The target is an Imm10 family immunity protein from Prosthecobacter sp.

Target sequence: MKSDFTVSCVSVDEIEDEKGIAVWLADADPVEVDYLTFQRALEPDEQSVRLGLNRVYAERNDQGFSGYGGIESVSLFRDHLEVHFNGKGSKFMGGLSTMKVSFELDAAAFQKLREGLAVCFDGLGKYHDGADF

Starting antibody Fv, numbered sequentially along each chain: VH: EVQLVESGGGLVQPGGSLRLSCAASGFTISRHGIHWVRQAPGKGLEWVASIYQSSGSIYYADSVKGRFTISADTSKNTAYLQMNSLRAEDTAVYYCARIFLSRGRLLSRFFLYWGQGTLVTVSS VL: DIQMTQSPSSLSASVGDRVTITCRASQSIGNRLAWYQQKPGKAPKLLIYSASTLQSGVPSRFSGSRSGTDFTLTISSLQPEDFATYYCQQDFIASPVVTFGQGTKVEIK

Predicted structure:
């Protein structure tokens, strides 16, 4: 499996429980081959916090490449997303320290992705919107 | 259409070995985890092992660690469960199963797709 | 490890009855709970996932709910085809371990 891939579909889904958010970047809808998702509980209960389930969850392509709290930074550009994993994240991502997801998204889809990432990573200091520059 | 077909069950003596197969169709096992779940006669369901071929991640229940080995052959789209040092308590119907991916939810391991099961009997 | 305590272990009910089955997690699992139906000699069938979401093709008389660590499967009006054994199942994200409840056998009087 390659560390870099191209997507054409994005979605941002709200999850009622714990006011969750899921951001999906995928090669197709429905997903069949390549995807990256970030998910977060925005109003986690005390036990979720104690277990670390309030951190950003990330999964790429396979549930074997997944975990919580593995994101060092995420930078959004108009034509790609750069993801940097911390030591824990690199371990559950199969040794991958960085990842590039390329795309050609129309303005509406790009804005949806931009807003979804801002919410998902709000208050964490890990999200950088490079499209503002 | 997703299908899973188990085979290789049978009668074996304690201490013996048996290899189960899970032939998959309608999807590729390189992209989806394969899981083994067993059910002893008259008892509940017990998860046994999981393999995620793409990541190379393999997991076992404590009750089978060191005795069972899960593997996959992507060229045959088939997963295997090698069972060694079998005990009477390993007697069960063995199912292979696949998780479904549900967008819009926090991901978790829910088994939508199941095989019909293969019976393993460990008896002297 | 998370234990799932399912109750009752069995019950007898008549066609048309409202049936309630409870599953309690030993610690918080959020909505990471599924319900399965299993008939004799058959593989389990997924009924409900994410605590309350009905799987496609499952009759609307089935419903699931959550209150804290307590989860409930309800059959609003029991039908002859509903007698079976029902299992809850959780997954715990910090571990790959999947745990099932002990099962509830629903028998027709």
């Amino acid at each position: 499996m390659k560390s870099d891939f191209t997507v054409s579909c994005v979605s941002v889904d709200e999850i009622e429980d714990e006011k969750g958010i899921a951001v999906w970047l995928a090669d197709a809808d429905p997903v069949e081959v390549d995807y990256l998702t970030f998910q977060r509980a925005l109003e986690p209960d005390e036990q979720s916090v104690r277990l670390g389930l309030n951190r950003v969850y990330a999964e790429r392509n396979d549930q074997g490449f997944s975990g919580y709290g593995g994101i060092e930074s995420v930078s959004l550009f108009r034509d790609h997303l750069e993801v940097h994993f911390n030591g824990k994240g690199s371990k559950f991502m199969g040794g991958l320290s960085t990842m590039k997801v390329s795309f050609e998204l129309d303005a509406a889809a790009f804005q949806k992705l931009r807003e979804g990432l801002a919410v998902c990573f709000d208050g964490l200091g890990k999200y950088h919107d490079g499209a503002d520059f | 259409e997703v299908q899973l077909v188990e085979s290789g069950g049978g009668l074996v003596q304690p201490g013996g070995s048996l290899r189960l197969s899970c032939a998959a169709s309608g999807f590729t096992i390189s992209r989806h985890g394969i899981h083994w779940v067993r059910q002893a006669p008259g008892k509940g369901l017990e998860w046994v092992a999981s393999i995620y071929q793409s990541s190379g991640s393999i997991y076992y229940a404590d009750s089978v660690k060191g005795r069972f080995t899960i593997s996959a052959d992507t060229s045959k789209n088939t997963a295997y469960l090698q069972m060694n040092s079998l005990r009477a308590e390993d007697t069960a119907v063995y199912y292979c199963a696949r998780i479904f991916l549900s967008r819009g939810r926090l991901l978790s391991r829910f088994f939508l797709y199941w095989g019909q099961g293969t019976l393993v009997t460990v008896s002297s | 490890d998370i234990q799932m305590t399912q109750s009752p272990s069995s019950l007898s009910a008549s066609v048309g009855d409202r049936v309630t089955i409870t599953c309690r997690a030993s610690q918080s699992i959020g909505n990471r709970l599924a319900w399965y139906q299993q008939k004799p000699g058959k593989a389990p069938k997924l009924l409900i996932y994410s605590a309350s979401t009905l799987q496609s093709g499952v009759p609307s008389r089935f419903s699931g709910s959550r209150s804290g660590t307590d989860f409930t499967l309800t059959i609003s009006s029991l039908q002859p085809e509903d007698f079976a054994t029902y299992y809850c199942q959780q997954d715990f994200i910090a571990s790959p371990v999947v745990t099932f409840g002990q099962g509830t056998k629903v028998e027709i009087k």

All structures and outcomes here are computed predictions, plausible but not confirmed by measurement.

## Variant 1: heavy-chain I99E

I99, in CDR-H3, only grazes target Q63. With glutamate there, the variant ranks lower than the starting antibody, which remains the working design. The model cannot place it reliably, so the cause is unclear, though a charge may be poorly tolerated at the base of the loop.

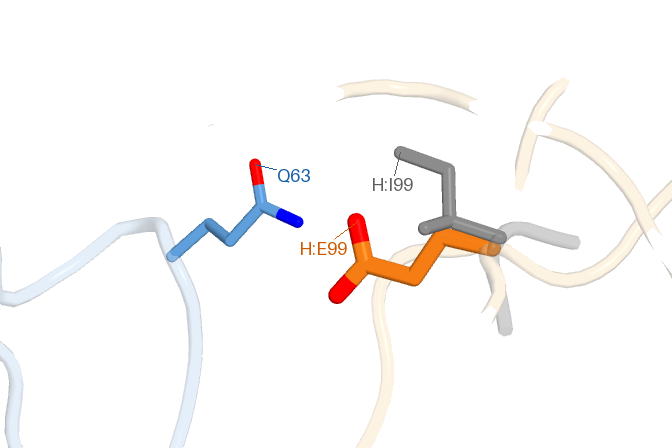
Heavy-chain I99E near target Q63, with the old side chain gray, the new one orange and the target residue blue. In every panel, a dashed line is a polar contact in that particular model; the discussion ignores those that don't recur across predictions.

## Variant 2: heavy-chain R31G

In CDR-H1, R31 forms a salt bridge with target D34 and lies against target V33, hydrogen bonding to its backbone. Glycine underperforms in silico. No dependable binding mode emerges, probably because the arginine helps anchor this loop.

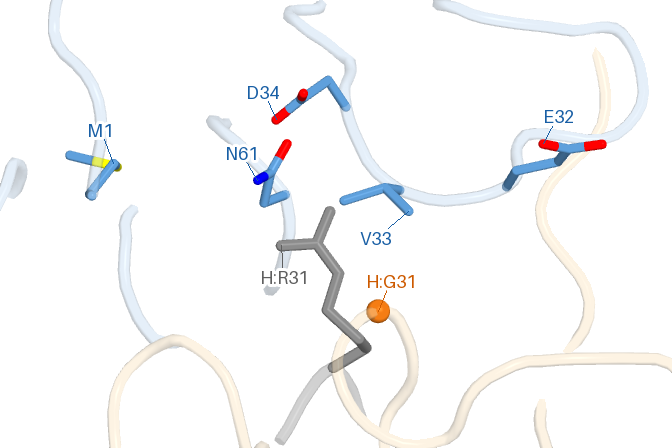
Heavy-chain R31G with target E32, V33 and D34.

## Variant 3: heavy-chain L107V

L107 of CDR-H3 rests against target Y57. Shortening it to valine brings a predicted gain, and the mutation enters the working design. Valine keeps Y57 and also meets target E59, although heavy-chain R31 loses its packing against target V33. A compact side chain may let the loop settle closer to these strands.

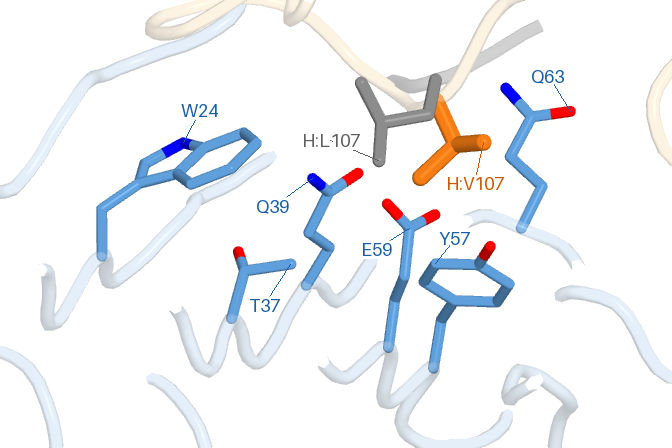
Heavy-chain L107V among target W24, Q39, Y57 and E59.

## Variant 4: heavy-chain V107I + light-chain F92L

V107 contacts target Y57 and E59, while F92 in CDR-L3 leans on L51 in a target helix. The pair ranks lower and is dropped. Its docking is uncertain. Either crowding by isoleucine or loss of the aromatic ring could be responsible.

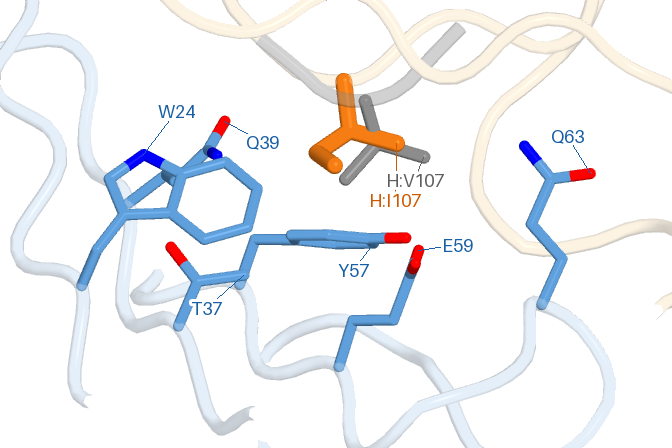
Heavy-chain V107I with target W24, Q39, Y57 and E59.

## Variant 5: light-chain I93P

I93 in CDR-L3 sits against target L53 and Y68. Proline outperforms it in silico and is kept. The same neighbours remain, and heavy-chain R103 loses its hydrogen bond to target S11, so contacts do not explain the gain. Proline may stiffen the loop while preserving a nonpolar surface.

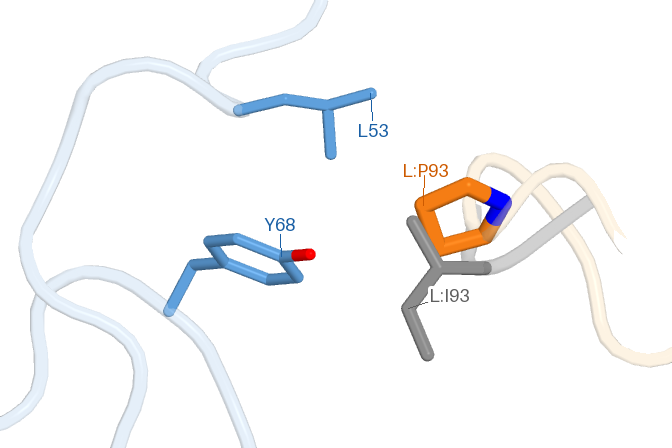
Light-chain I93P beside target L53 and Y68.

## Variant 6: heavy-chain H32T

H32 in CDR-H1 makes marginal contact with target D62. Threonine gives a predicted loss. It finds no lasting partner on the target, while heavy-chain Y52 gains a hydrogen bond to target Q63 and heavy-chain S54 leaves target F65. The histidine may matter indirectly, by supporting the neighbouring loops.

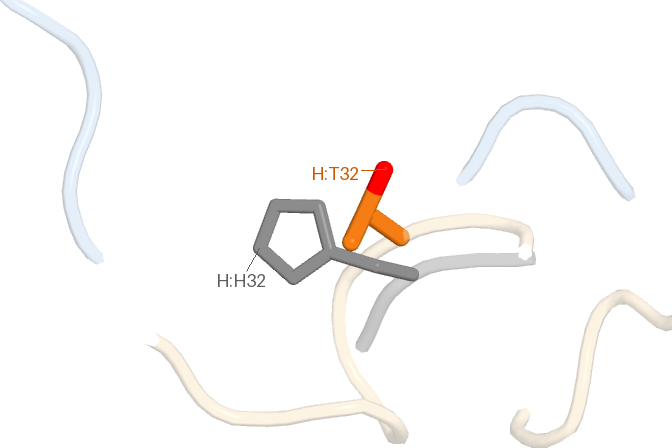
Heavy-chain H32T, with no target residue near enough to draw.

## Variant 7: heavy-chain R103N

R103 in CDR-H3 lies against target W24. The asparagine variant is expected to be a weaker binder, so arginine stays. Asparagine still touches W24, leaving no obvious explanation in the contacts. Arginine's charge may suit the aromatic ring and nearby acidic loop better.

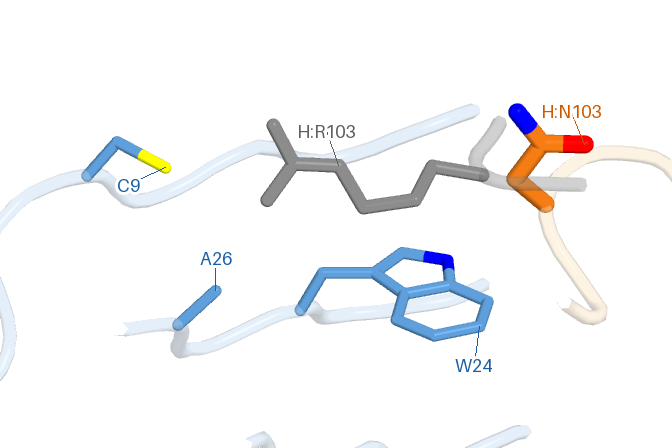
Heavy-chain R103N with target C9, W24 and A26.

## Variant 8: heavy-chain R105K

R105 in CDR-H3 skims target I15, A22, W24 and Q39. Lysine ranks higher and joins the working design. Its backbone hydrogen bonds to target W24 and Q39. Heavy-chain R103 now reaches target V33 and bonds to the backbone of target D27, while heavy-chain V107 meets target Q39. Since the charge is unchanged, the slimmer side chain probably helps by letting the main chain seat properly.

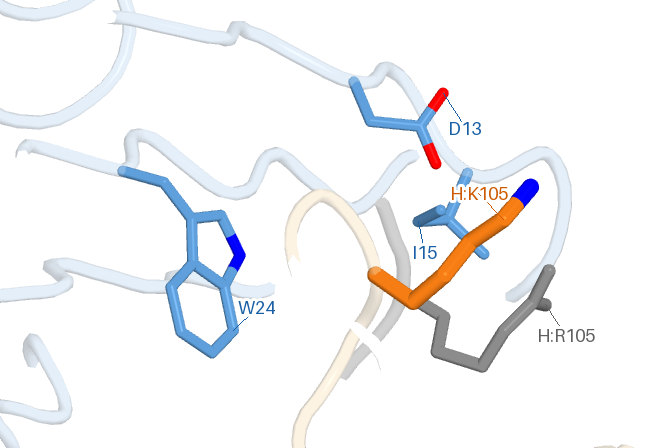
Heavy-chain R105K near target D13, I15 and W24.

## Variant 9: heavy-chain R31G

R31 now forms salt bridges with target E32 and D34 and hydrogen bonds to the target backbone at E32 and V33. In this setting, glycine produces a large predicted loss. It merely brushes target N61 and D62. Despite some new contacts elsewhere, heavy-chain T28 loses its bonds to target E32, and heavy-chain S55 its bond to target G64. Again, arginine appears to hold CDR-H1 against the acidic patch.

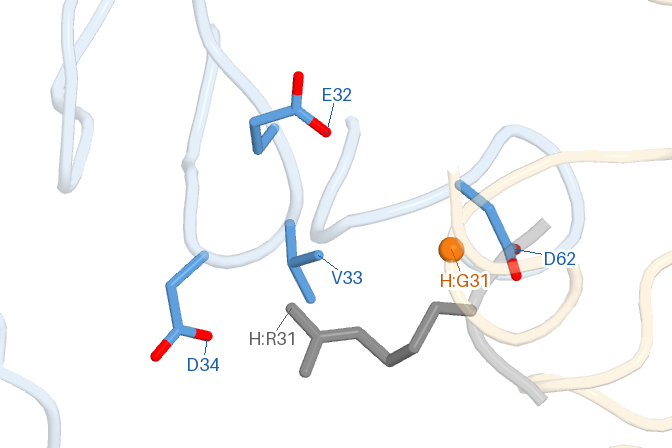
Heavy-chain R31G with target E32, V33, D34 and D62.

## Variant 10: light-chain P93S

P93 contacts target L53 and Y68. Serine underperforms in silico. It hardly reaches L53 and loses Y68, while CDR-H3 trades contacts with target W24, D27 and V33 for contacts with Q63. A small polar residue probably offers neither the nonpolar surface of isoleucine and proline nor proline's rigidity.

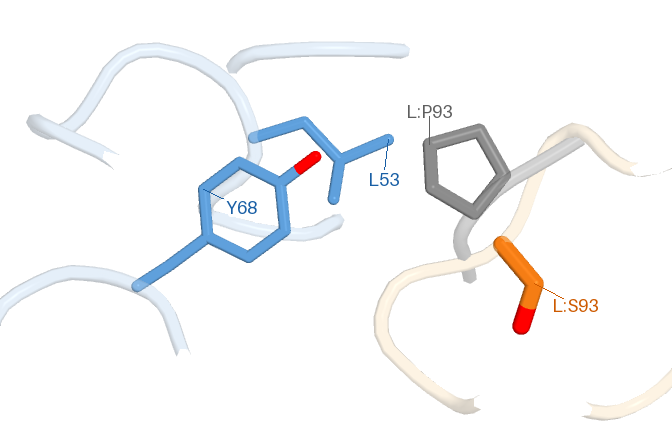
Light-chain P93S beside target L53 and Y68.

## Variant 11: heavy-chain T28F + S108P

T28 in CDR-H1 hydrogen bonds to target E32 through side chain and backbone, and the backbone of S108 in CDR-H3 bonds to target Q63. This variant ranks far lower. No reliable complex is modelled. Phenylalanine lacks the hydroxyl, and proline removes an amide hydrogen and constrains the loop, so either could be at fault.

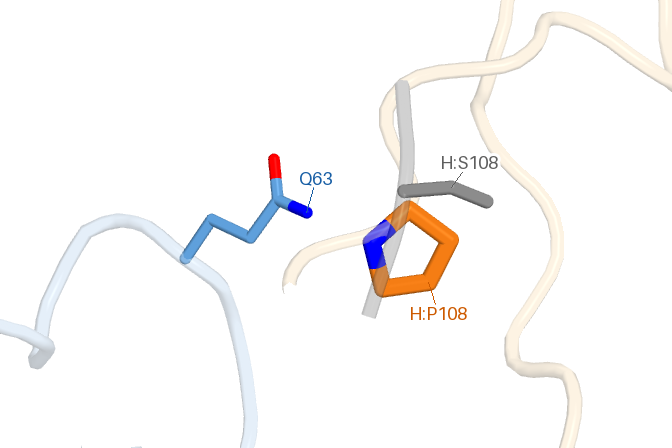
Heavy-chain S108P near target Q63.

## Variant 12: heavy-chain V107D

V107 now nestles among target W24, Q39, Y57 and E59, its backbone bonded to Q39. With aspartate, a much weaker binder is expected. The backbone bond survives and the side chain meets target Y57 and Y68, but packing with W24, Q39 and E59 disappears. Heavy-chain K105 also loses its bond to W24. Burying a carboxylate in this partly aromatic site, close to E59, is probably costly.

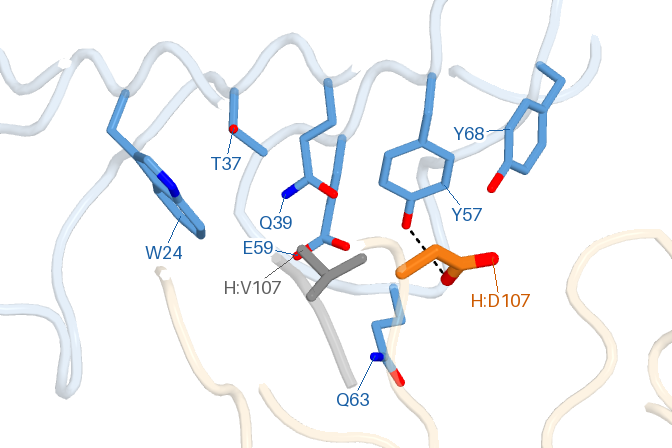
Heavy-chain V107D among target W24, Q39, Y57, E59 and Y68.

## Variant 13: light-chain R32F

R32 in CDR-L1 has only a glancing contact with target Y68. Phenylalanine underperforms badly in silico. It makes no stable target contact, and although its light-chain neighbours gain some, heavy-chain R103 lets go of target D27 and V33, and heavy-chain K105 loses its bond to target W24. The arginine may help position CDR-H3, since its direct contact hardly explains so large an effect.

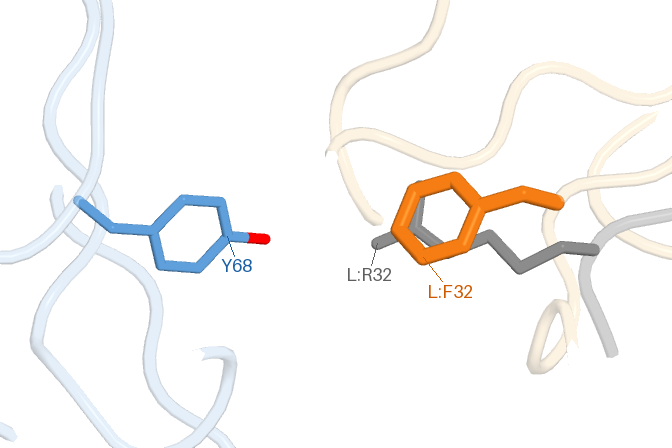
Light-chain R32F near target Y68.

## Variant 14: heavy-chain Y52P + L101E

Y52 in CDR-H2 covers target Q63 and G64, and L101 in CDR-H3 lies against target W24 and Y35. The predicted loss is large, and the model finds no convincing placement. Proline could distort CDR-H2, and glutamate seems ill suited to an aromatic patch, but their effects cannot be separated.

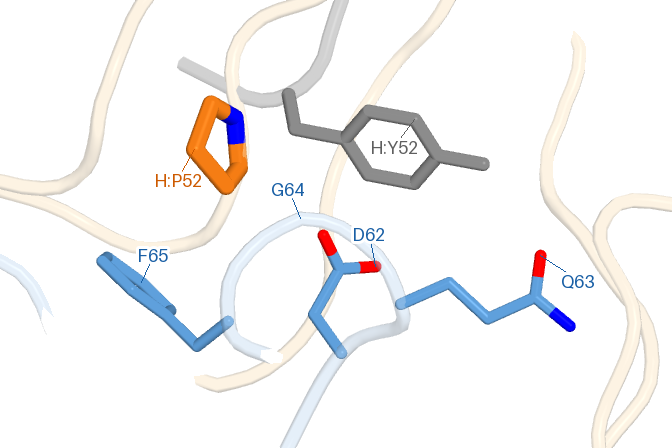
Heavy-chain Y52P with target D62, Q63, G64 and F65.

## Variant 15: heavy-chain R31H + R103A

R31 engages target E32, V33 and D34, while R103 touches target W24 and V33 and bonds to the D27 backbone. Replacing both ranks far lower. Histidine rests on V33 without the salt bridges, and heavy-chain T28 loses its bonds to E32. Alanine retains W24 and bonds through its backbone to target D29. Losing positive charge near acidic residues is a plausible cause, though each mutation's share is unknown.

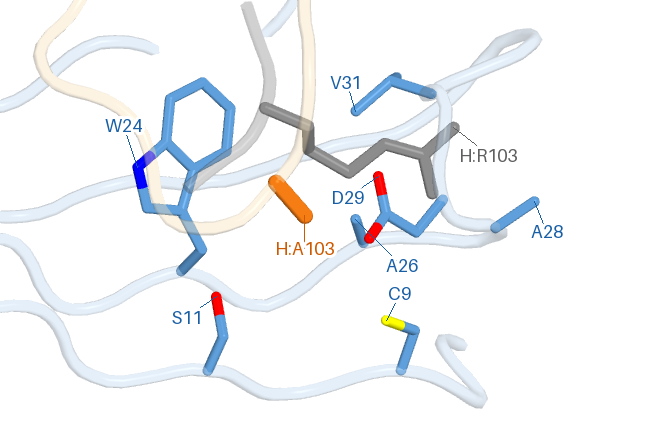
Heavy-chain R103A with target S11, W24, A26 and D29.

## Variant 16: heavy-chain S57K + light-chain N31S

S57 in CDR-H2 scarcely reaches target G64, while N31 in CDR-L1 lies against target D17 and bonds to it through the backbone. Together the mutations outperform the working design in silico, and both are kept. Lysine contacts G64 and hydrogen bonds to its backbone, and serine adds a side-chain bond to D17. Heavy-chain S54 loses its bond to target D62, and heavy-chain R103 its contact with target V33. Lysine's reach, serine's hydroxyl or both may account for the gain.

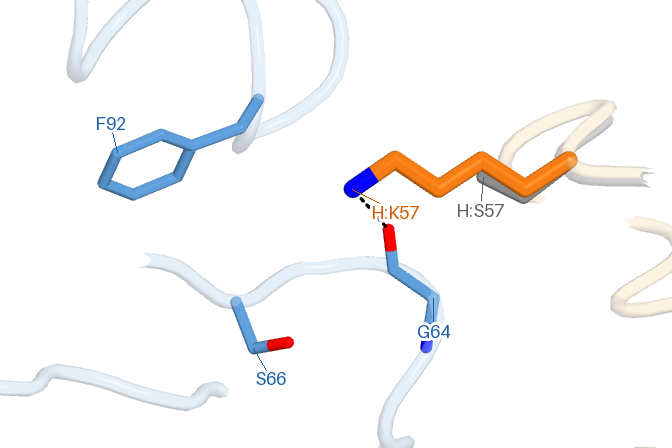
Heavy-chain S57K near target G64, S66 and F92.

## What this target wants from a binder

Variant 16 is the best design overall and ranks far higher than the start. It carries heavy-chain S57K + R105K + L107V and light-chain N31S + I93P.

Final sequence: VH: EVQLVESGGGLVQPGGSLRLSCAASGFTISRHGIHWVRQAPGKGLEWVASIYQSSGKIYYADSVKGRFTISADTSKNTAYLQMNSLRAEDTAVYYCARIFLSRGKLVSRFFLYWGQGTLVTVSS VL: DIQMTQSPSSLSASVGDRVTITCRASQSIGSRLAWYQQKPGKAPKLLIYSASTLQSGVPSRFSGSRSGTDFTLTISSLQPEDFATYYCQQDFPASPVVTFGQGTKVEIK

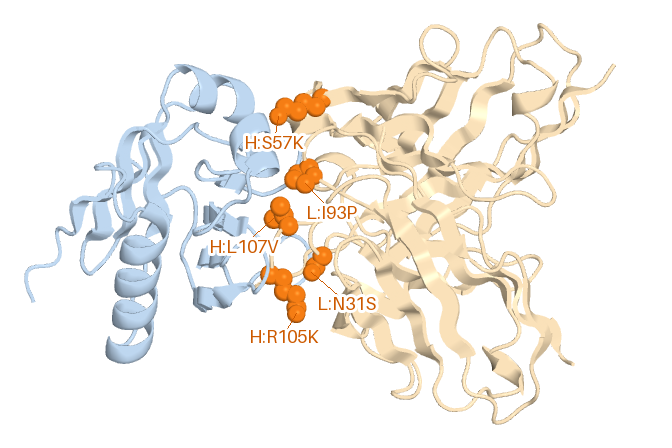
The final complex, with the target pale blue, the binder pale orange and side chains that differ from the start as orange spheres.

The predictions favor a CDR-H3 seated closely on the target strands around W24, Q39 and Y57. That means a compact nonpolar valine at heavy-chain 107 and lysine over arginine at 105, with the backbone supplying hydrogen bonds. Heavy-chain L101 and L106 add nonpolar contact, and arginine is preferred at 103.

Around this centre, they favor heavy-chain R31 against target E32 to D34, supported by the hydroxyl of heavy-chain T28, and aromatic heavy-chain Y52 over target Q63 and G64. Light-chain F92 and P93 offer nonpolar rings to target L51 and L53. Heavy-chain K57 and light-chain S31 provide polar contacts, with a benefit predicted only as a pair.

The predictions argue against acidic residues at heavy-chain 99 and 107, removing heavy-chain R31, and serine at light-chain 93. They also favor retaining heavy-chain H32 and light-chain R32, which seem to matter more than their slight target contacts suggest.